The binder covered a stretch of β-sheet on the large ribosomal subunit protein bL25 from Paraburkholderia xenovorans, together with the loops and helical segments along its edges. This surface combined exposed acidic side chains, a hydrophobic patch and a polar rim.

The target sequence was: MKVVAFERSLQGTGASRRLRNSGKTPGIVYGAGAETQLVELDHNALWHALKKEVFHSSILDLEVAGKSQQVLLRDVQYHPFRQLVLHVDFQRVDAKKKLHTKVPLHFLNQETNPAVKLSSAVISHVINEIEIECLPSALPEFLEVDLATIEAGHSVHAKDIKLPAGVTLVAHVEAENPVIAAATIPAGAIAEGEAAAAEGEGETPAA

The starting design, a 69-residue minibinder, was: GYYEYFDYREMERELREIERRLKYLDPYQREYIEKHIRRLRRDAGYGYPAEYIYDTFEMIKVLFEDWLN

A model of the two together, with the target as the first chain:
């Protein structure tokens, strides 16, 4: 996916506000041993690109002053209550080095889950993206989490995700092993079926 | 690479100096820098590669100086 940016020489809070008033978004490009660049992007083009899931989770072709480079979208600062991007961070990609980034989770087959169909269980998606580490060539656009067999009162954790070859969870995610999805039975539904929450072994996630 | 020369204690001193000067930034800028510093400290504590820590730290400094001007 191609992104066009321009170098900017003006710095400071006032310059950034004037850029935004003129329909531009200030940004920064850093990493891979090259000098950090201050850039600006067209706000409307950026706003629409940011709505696309793949813009957040794939390697981008960033053009600055006619020169293209491979980057990841590292972070975005949104205005809390206006449709406005305040700042964007791009990190340069080195094809020979592992990167880490957040990728979206796609939850599958929950409609066919027996606990949902027969016991009226509700599946909560606690985490919708997760941070992974891989070489750029192994970067997936998303990860699939199959919910067909999760039982009421049980949870799926980060380590339960089936990762593609070359992909691992980042160190802090591995250590924390957070809950990514949980199945529970609403109180009114317990009277119709077994108490699925009778799993008293403490399957409650520590997240 | 020059990452073997990277001193994590010196980084921490510089981060504390940045944090002391965050009061000169607007609230949105301050929150954004604070988020990056928290993430950097977390990642350093988990033993992320020194190159990644260095690159992120340098980005924070450039961003802070940009906004301070």
């Amino acid at each position: 996916m191609k992104v066009v940016a321009f170098e900017r020489s003006l710095q400071g809070t006032g310059a950034s506000r004037r850029l935004r008033n003129s329909g531009k978004t200030p940004g920064i490009v850093y990493g891979a041993g090259a000098e950090t660049q201050l850039v600006e992007l067209d706000h409307n083009a950026l706003w629409h690109a940011l709505k696309k899931e793949v813009f957040h989770s794939s390697i981008l072709d960033l053009e600055v002053a006619g020169k293209s480079q491979q980057v990841l979208l590292r972070d975005v600062q949104y205005h809390p209550f206006r449709q406005l991007v305040l700042h964007v961070d791009f990190q340069r990609v080195d094809a020979k080095k592992k990167l880490h980034t957040k990728v979206p989770l796609h939850f599958l087959n929950q409609e066919t889950n027996p606990a949902v169909k027969l016991s009226s269980a509700v599946i909560s998606h606690v985490i919708n993206e997760i941070e992974i580490e891989c070489l750029p060539s192994a970067l997936p656009e998303f990860l699939e989490v199959d919910l067909a067999t999760i039982e009421a009162g049980h949870s799926v954790h980060a380590k339960d995700i089936k990762l593609p070859a070359g992909v691992t969870l980042v160190a802090h995610v591995e250590a924390e092993n957070p809950v990514i999805a949980a199945a529970t039975i609403p109180a009114g539904a317990i009277a119709e079926g077994e108490a699925a929450a009778a799993e008293g072994e403490g399957e409650t996630p520590a997240a | 690479g020059y990452y073997e020369y990277f001193d994590y204690r010196e980084m921490e001193r510089e981060l504390r100096e940045i944090e002391r000067r965050l009061k000169y930034l607007d609230p949105y800028q301050r929150e954004y820098i604070e988020k990056h510093i928290r993430r950097l400290r977390r990642d350093a504590g988990y033993g992320y590669p020194a190159e990644y820590i260095y690159d992120t730290f340098e980005m924070i400094k450039v961003l802070f100086e940009d906004w301070l001007n």

The binder's second helix ran past target D75, Q77 and D89, while its third crossed target I28 and Y30 and ended beside target G12 and T13. All structures and binding changes were computed rather than measured, reflecting a model's assessment of each variant's predicted interface.

The first trial, K35W+M59L, was predicted to destabilize the complex severely. In the starting design, binder K35 on the second helix formed a salt bridge with target D75, and binder M59 on the third rested against target I28 and Y30. The variant could not be placed reliably, so its contacts were unknown and neither mutation could be singled out. The starting design remained the running best.

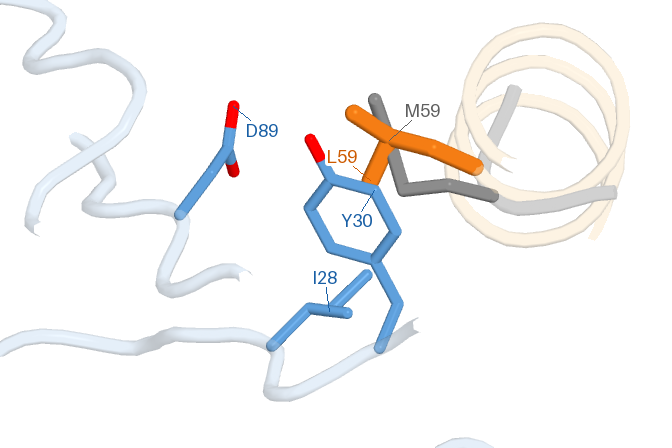
M59L beside target I28, Y30 and D89, with the old side chain in gray, the new one in orange and target residues in blue. Here and below, any dashes link polar atoms that lie close in one sampled model; the discussion ignores those that don't recur across predictions.

With P49E+N69Q, predicted affinity rose, and the variant became the running best. Both binder loop positions had previously made little contact. E49 now hydrogen-bonded to target H100, despite the nearby negative charge of target E133, and the longer Q69 lay against target Q11 and hydrogen-bonded to it. Either mutation could have supplied the gain.

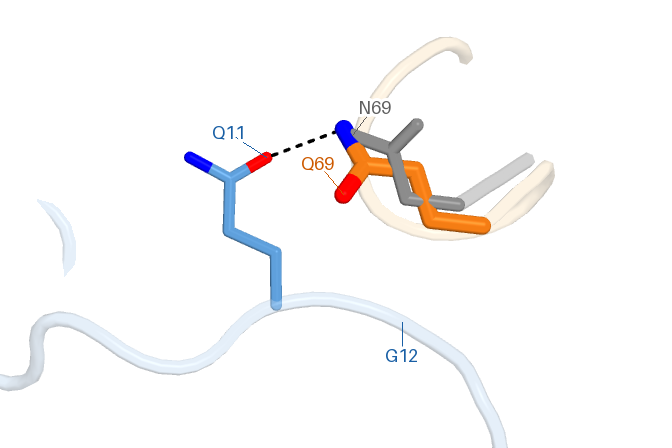
N69Q near target Q11 and G12.

D55F, on the third helix, left predicted affinity about level and was not kept. The aspartate had touched target G31 and hydrogen-bonded to the backbone of target A32, whereas phenylalanine lay against both residues. Added packing may have offset the lost bond.

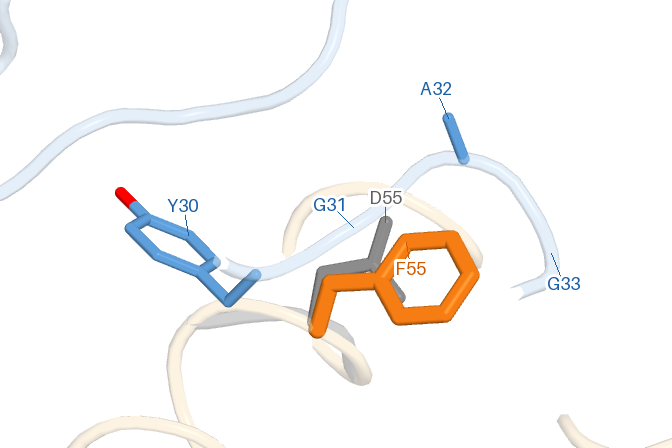
D55F alongside target Y30, G31, A32 and G33.

Y28V+Q69A was expected to be a weaker binder than the running best. On the second helix, valine preserved the binder's backbone hydrogen bond to target Q77 but leaned on that residue instead of target P80. At the C-terminus, alanine gave up the bond to target Q11. Both shorter side chains lost contacts, so either could have been responsible.

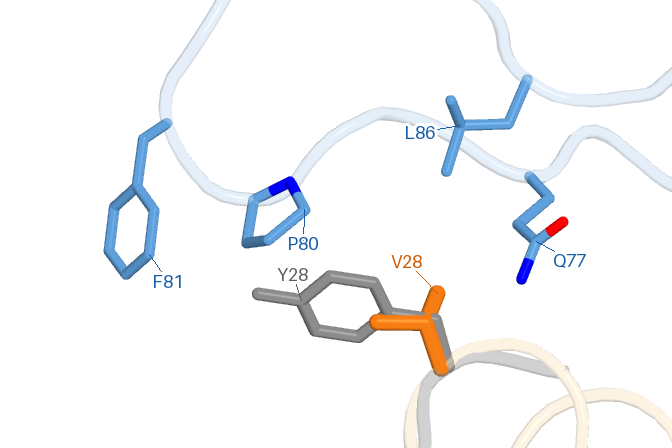
Y28V among target Q77, P80, F81 and L86.

Q29T+H36R, both on the second helix, lowered predicted affinity. Arginine replaced histidine's hydrogen bond to target D89 with a salt bridge and also bonded to target Y30, while threonine lost glutamine's hydrogen bond to target T13. That loss may have outweighed the new charge pairing, or the bulky arginine may have fitted poorly.

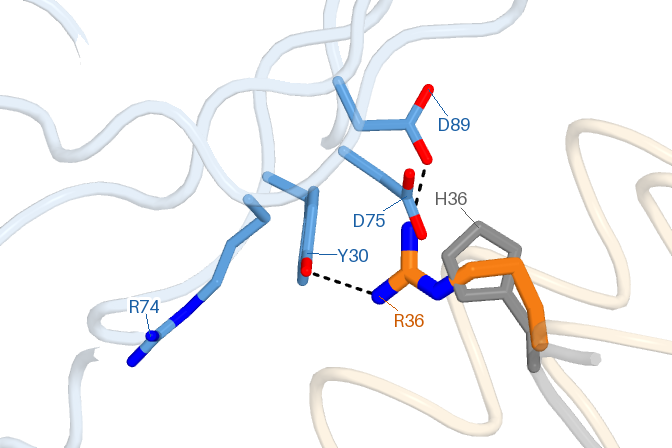
H36R with target Y30, R74, D75 and D89.

The next trial, Y48W+D55H, was predicted to destabilize the complex greatly. In the loop before the binder's third helix, tryptophan stayed against target H100 but exchanged target V170 for L99 and E133. Histidine bonded to the backbone of target G33 instead of A32. Packing on target K97 and Q11 also disappeared, although these shifts did not clearly explain so large a penalty.

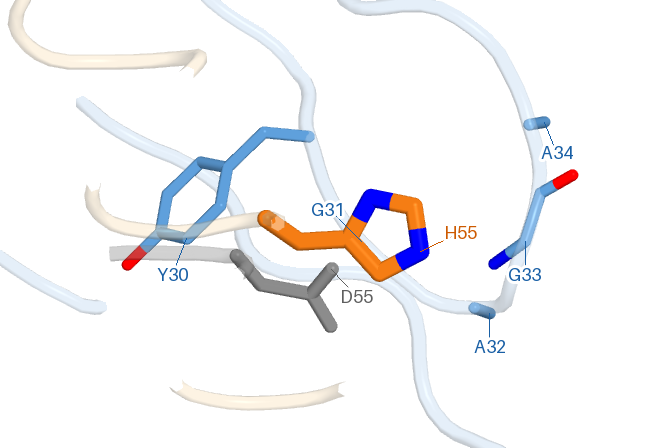
D55H beside the target segment from Y30 to A34.

Predicted affinity fell with D66T, near the end of the third helix. Threonine retained the backbone-to-backbone hydrogen bond with target G12 and touched target L38, but lost aspartate's salt bridge to target R8 and its side-chain bond to the G12 backbone. This site appeared to need the carboxylate, whose charge a hydroxyl could not replace.

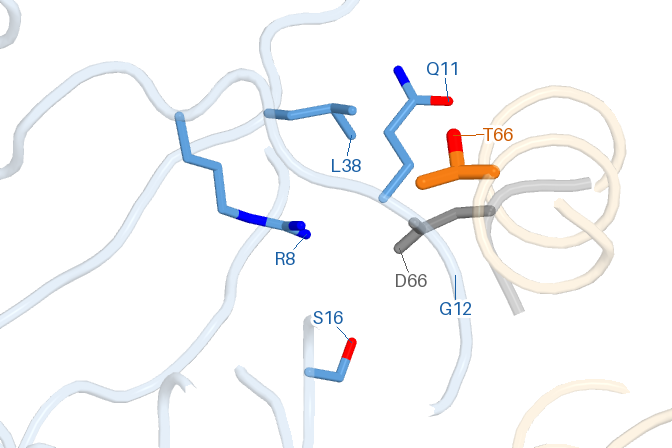
D66T among target R8, Q11, G12 and L38.

R42L made little difference to predicted affinity and was set aside. This second-helix arginine had paired with target E131 and hydrogen-bonded to target H172, whereas leucine made no lasting contact. Binder Y48 picked up a hydrogen bond to target E131, which may have compensated.

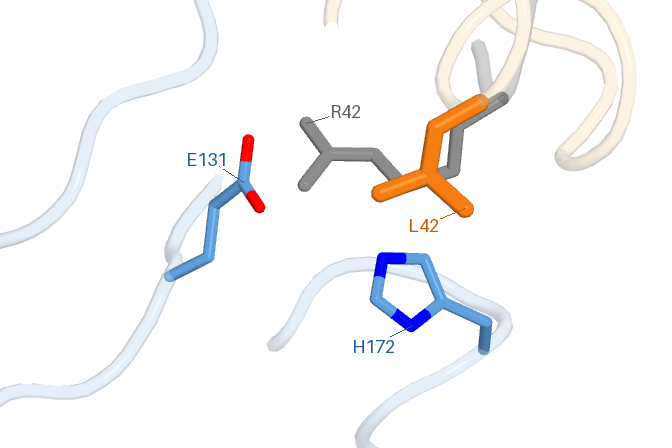
R42L near target E131 and H172.

H36K was predicted to stabilize the complex and was carried forward. Histidine had rested against target D75 and hydrogen-bonded to target D89; lysine formed salt bridges with both. Unlike histidine, lysine is almost fully charged at neutral pH, and its flexible chain probably suited these neighbouring carboxylates. The arginine tried earlier alongside Q29T had formed a salt bridge only with D89.

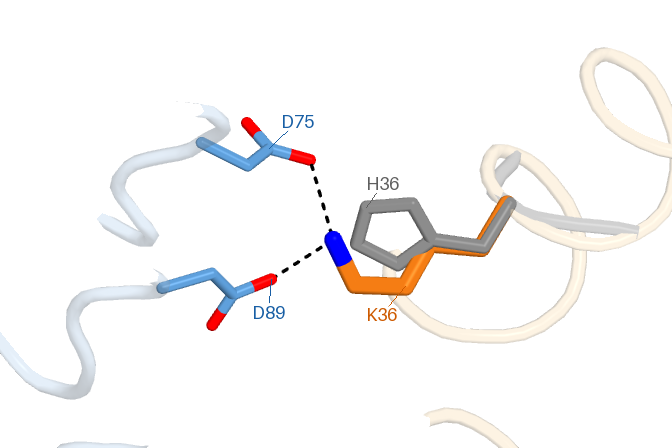
H36K with target D75 and D89.

K36T+R39K was expected to be a much weaker binder. Threonine abandoned the salt bridges to target D75 and D89, and binder K39, a helical turn away, failed to reproduce arginine's pairing with D75. Binder D66 also lost its bonds to target G12. Poorer charge matching at the acidic patch was a likely cause, though the mutations were not tested separately.

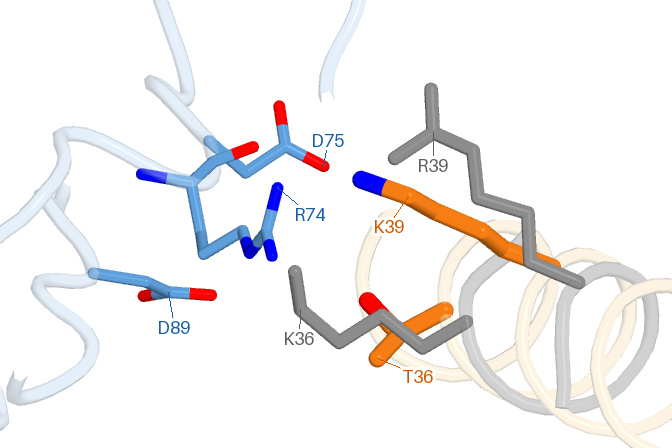
K36T+R39K beside target R74, D75 and D89.

After Y32M+R42I, predicted affinity was essentially unchanged, and the running best stood. Binder Y32 had stretched from the second helix across the sheet and hydrogen-bonded to target D89. Methionine lacked that bond but settled against target Q77 and L86, perhaps an adequate substitute. Isoleucine lost the salt bridge to target E131, as leucine had.

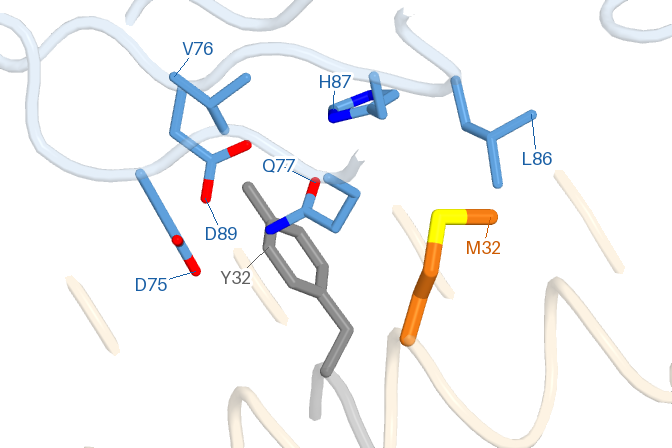
Y32M among target D75, Q77, L86, H87 and D89.

R39Y+R42I was predicted neither to stabilize nor to destabilize the complex appreciably, and was not retained. The salt bridges to target D75 and E131 vanished, and neither new side chain found a steady partner. These arginines seemed dispensable, although new packing of binder Y48 against target V170 and H172 could have masked a cost.

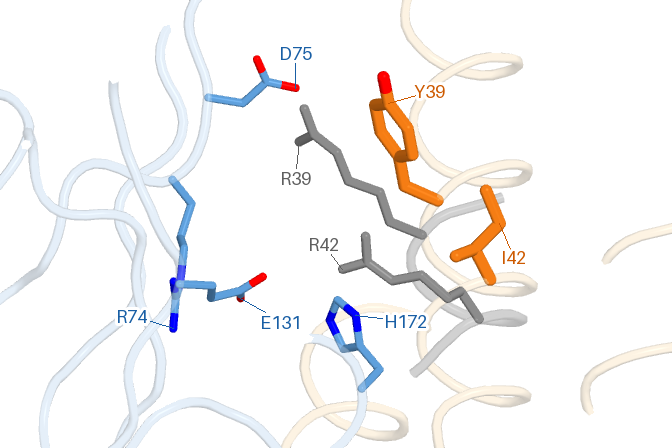
R39Y+R42I with target R74, D75, E131 and H172.

For E49I+Q69E, predicted affinity fell. Binder E49 by then only grazed target K98, and isoleucine gained contact with target H100. Glutamate at the C-terminus lost the packing and hydrogen bond with target Q11. Together with the earlier alanine variant, this suggested a preference for glutamine's neutral amide, though neither trial isolated it.

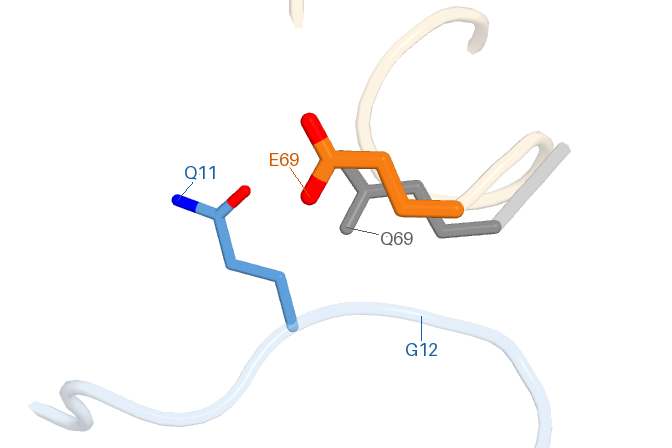
Q69E near target Q11 and G12.

T56Y+W67Y was expected to be a stronger binder and became the running best. On the third helix, binder T56 had scarcely reached target Y30, whereas the larger tyrosine packed against it. Binder Y67 kept the backbone hydrogen bond to target T13 but lost tryptophan's contact with target H87. The new aromatic contact offered a plausible explanation, but the gain belonged to the pair.

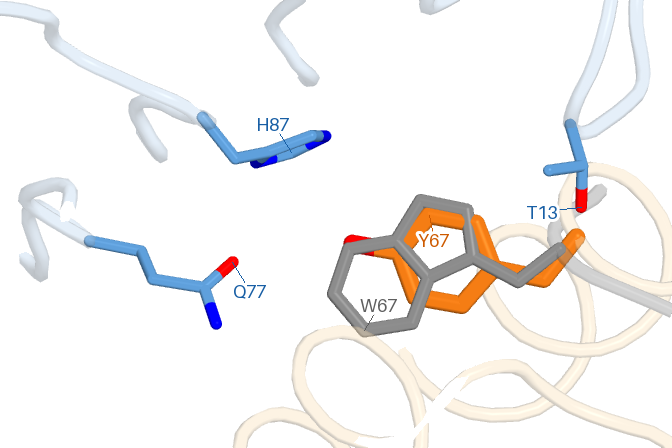
W67Y beside target T13, Q77 and H87.

Predicted affinity held roughly steady with E51R+E65A, which was not adopted. Both mutations lay on the third helix. Arginine turned a salt bridge with target K97 into a close approach of like charges, perhaps balanced by its packing against target A32 and a bond to that residue's backbone. Binder position 65 made no persistent contact in either form.

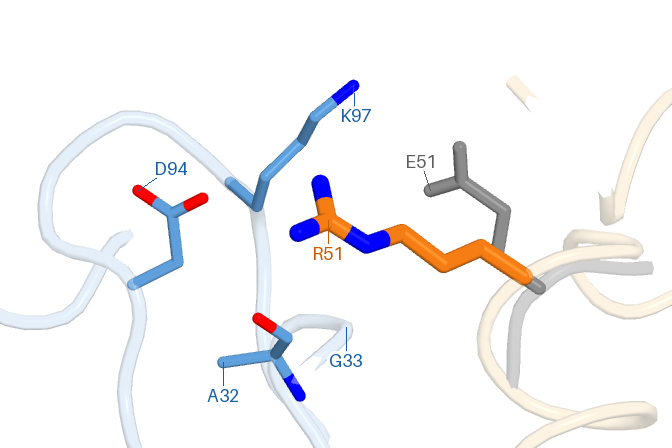
E51R among target A32, G33, D94 and K97.

Y2F+Y32R caused a steep fall in predicted affinity. Binder position 2, in the N-terminal loop, had little contact to lose. Arginine formed salt bridges with target D75 and D89, but binder K35 lost its own bridge to D75, and binder Y28 lost its bond to target Q77 and its packing on target L86. Another positive charge beside the binder's lysines may have competed for the same carboxylates and disturbed the helix.

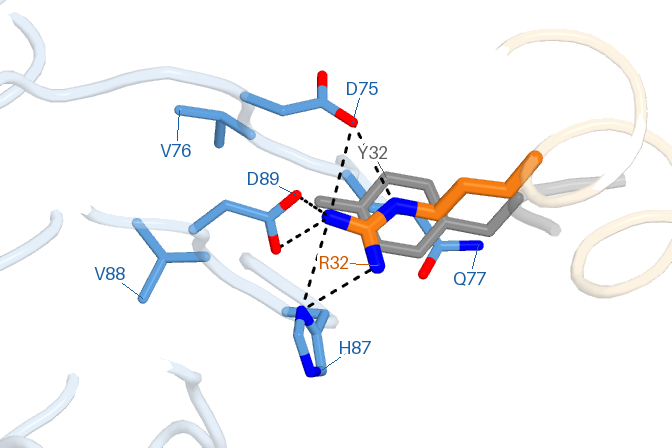
Y32R with target D75, Q77, H87 and D89.

R21E+Y52D was expected to bind about as well as the running best and was not carried forward. Binder position 21, on the first helix, had no steady contact before or after. On the third helix, aspartate traded tyrosine's packing against target Q91 and H100 for a salt bridge with target K97, apparently an even exchange.

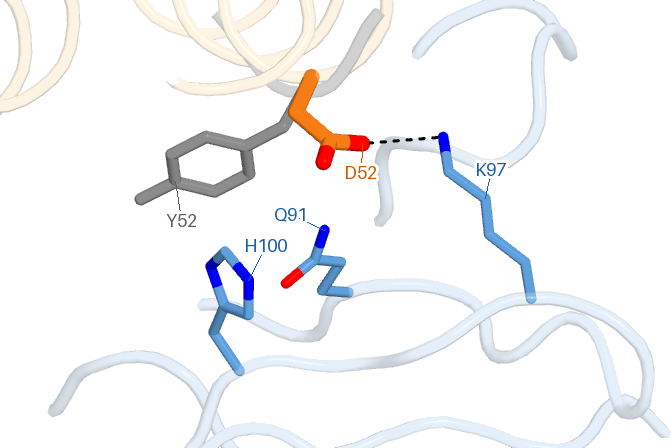
Y52D beside target Q91, K97 and H100.

The best design overall carried H36K+P49E+T56Y+W67Y+N69Q. Its interface was modelled with confidence, and its predicted affinity was far higher than that of the starting design.

Its sequence was: GYYEYFDYREMERELREIERRLKYLDPYQREYIEKKIRRLRRDAGYGYEAEYIYDYFEMIKVLFEDYLQ

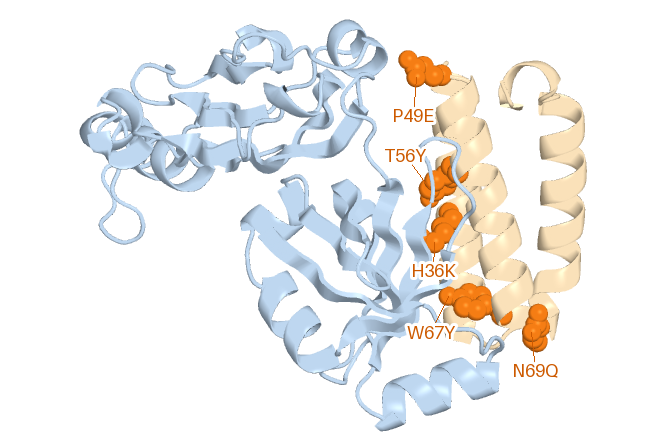
The whole final complex, with the target in pale blue, the binder in pale orange and side chains that differ from the start as orange spheres.

Taken together, the predictions favored carefully placed positive charge opposite target D75 and D89. Lysine at binder position 36 had the clearest support, with K35 beside it and an uncharged side chain, tyrosine or methionine, at position 32. They also favored aspartate at binder position 66, facing target R8 and G12. Across the hydrophobic patch formed by target I28, Y30 and L38, the preferred design presented aromatic or nonpolar side chains at Y56, M59 and V62. At the rim, binder Y28 and Y48 supplied packing, while binder Q29 and Q69 reached target T13 and Q11. Support for these patch and rim positions came only from modelled contacts and paired mutations.

Binder positions 39, 42, 51 and 52 tolerated substantial changes in chemistry, and position 55 accepted phenylalanine. The predictions argued against removing the carboxylate at position 66 and, less directly, against losing the lysines at 35 and 36, shortening the rim side chains, combining Y48W with D55H, or crowding the acidic patch with arginine at position 32.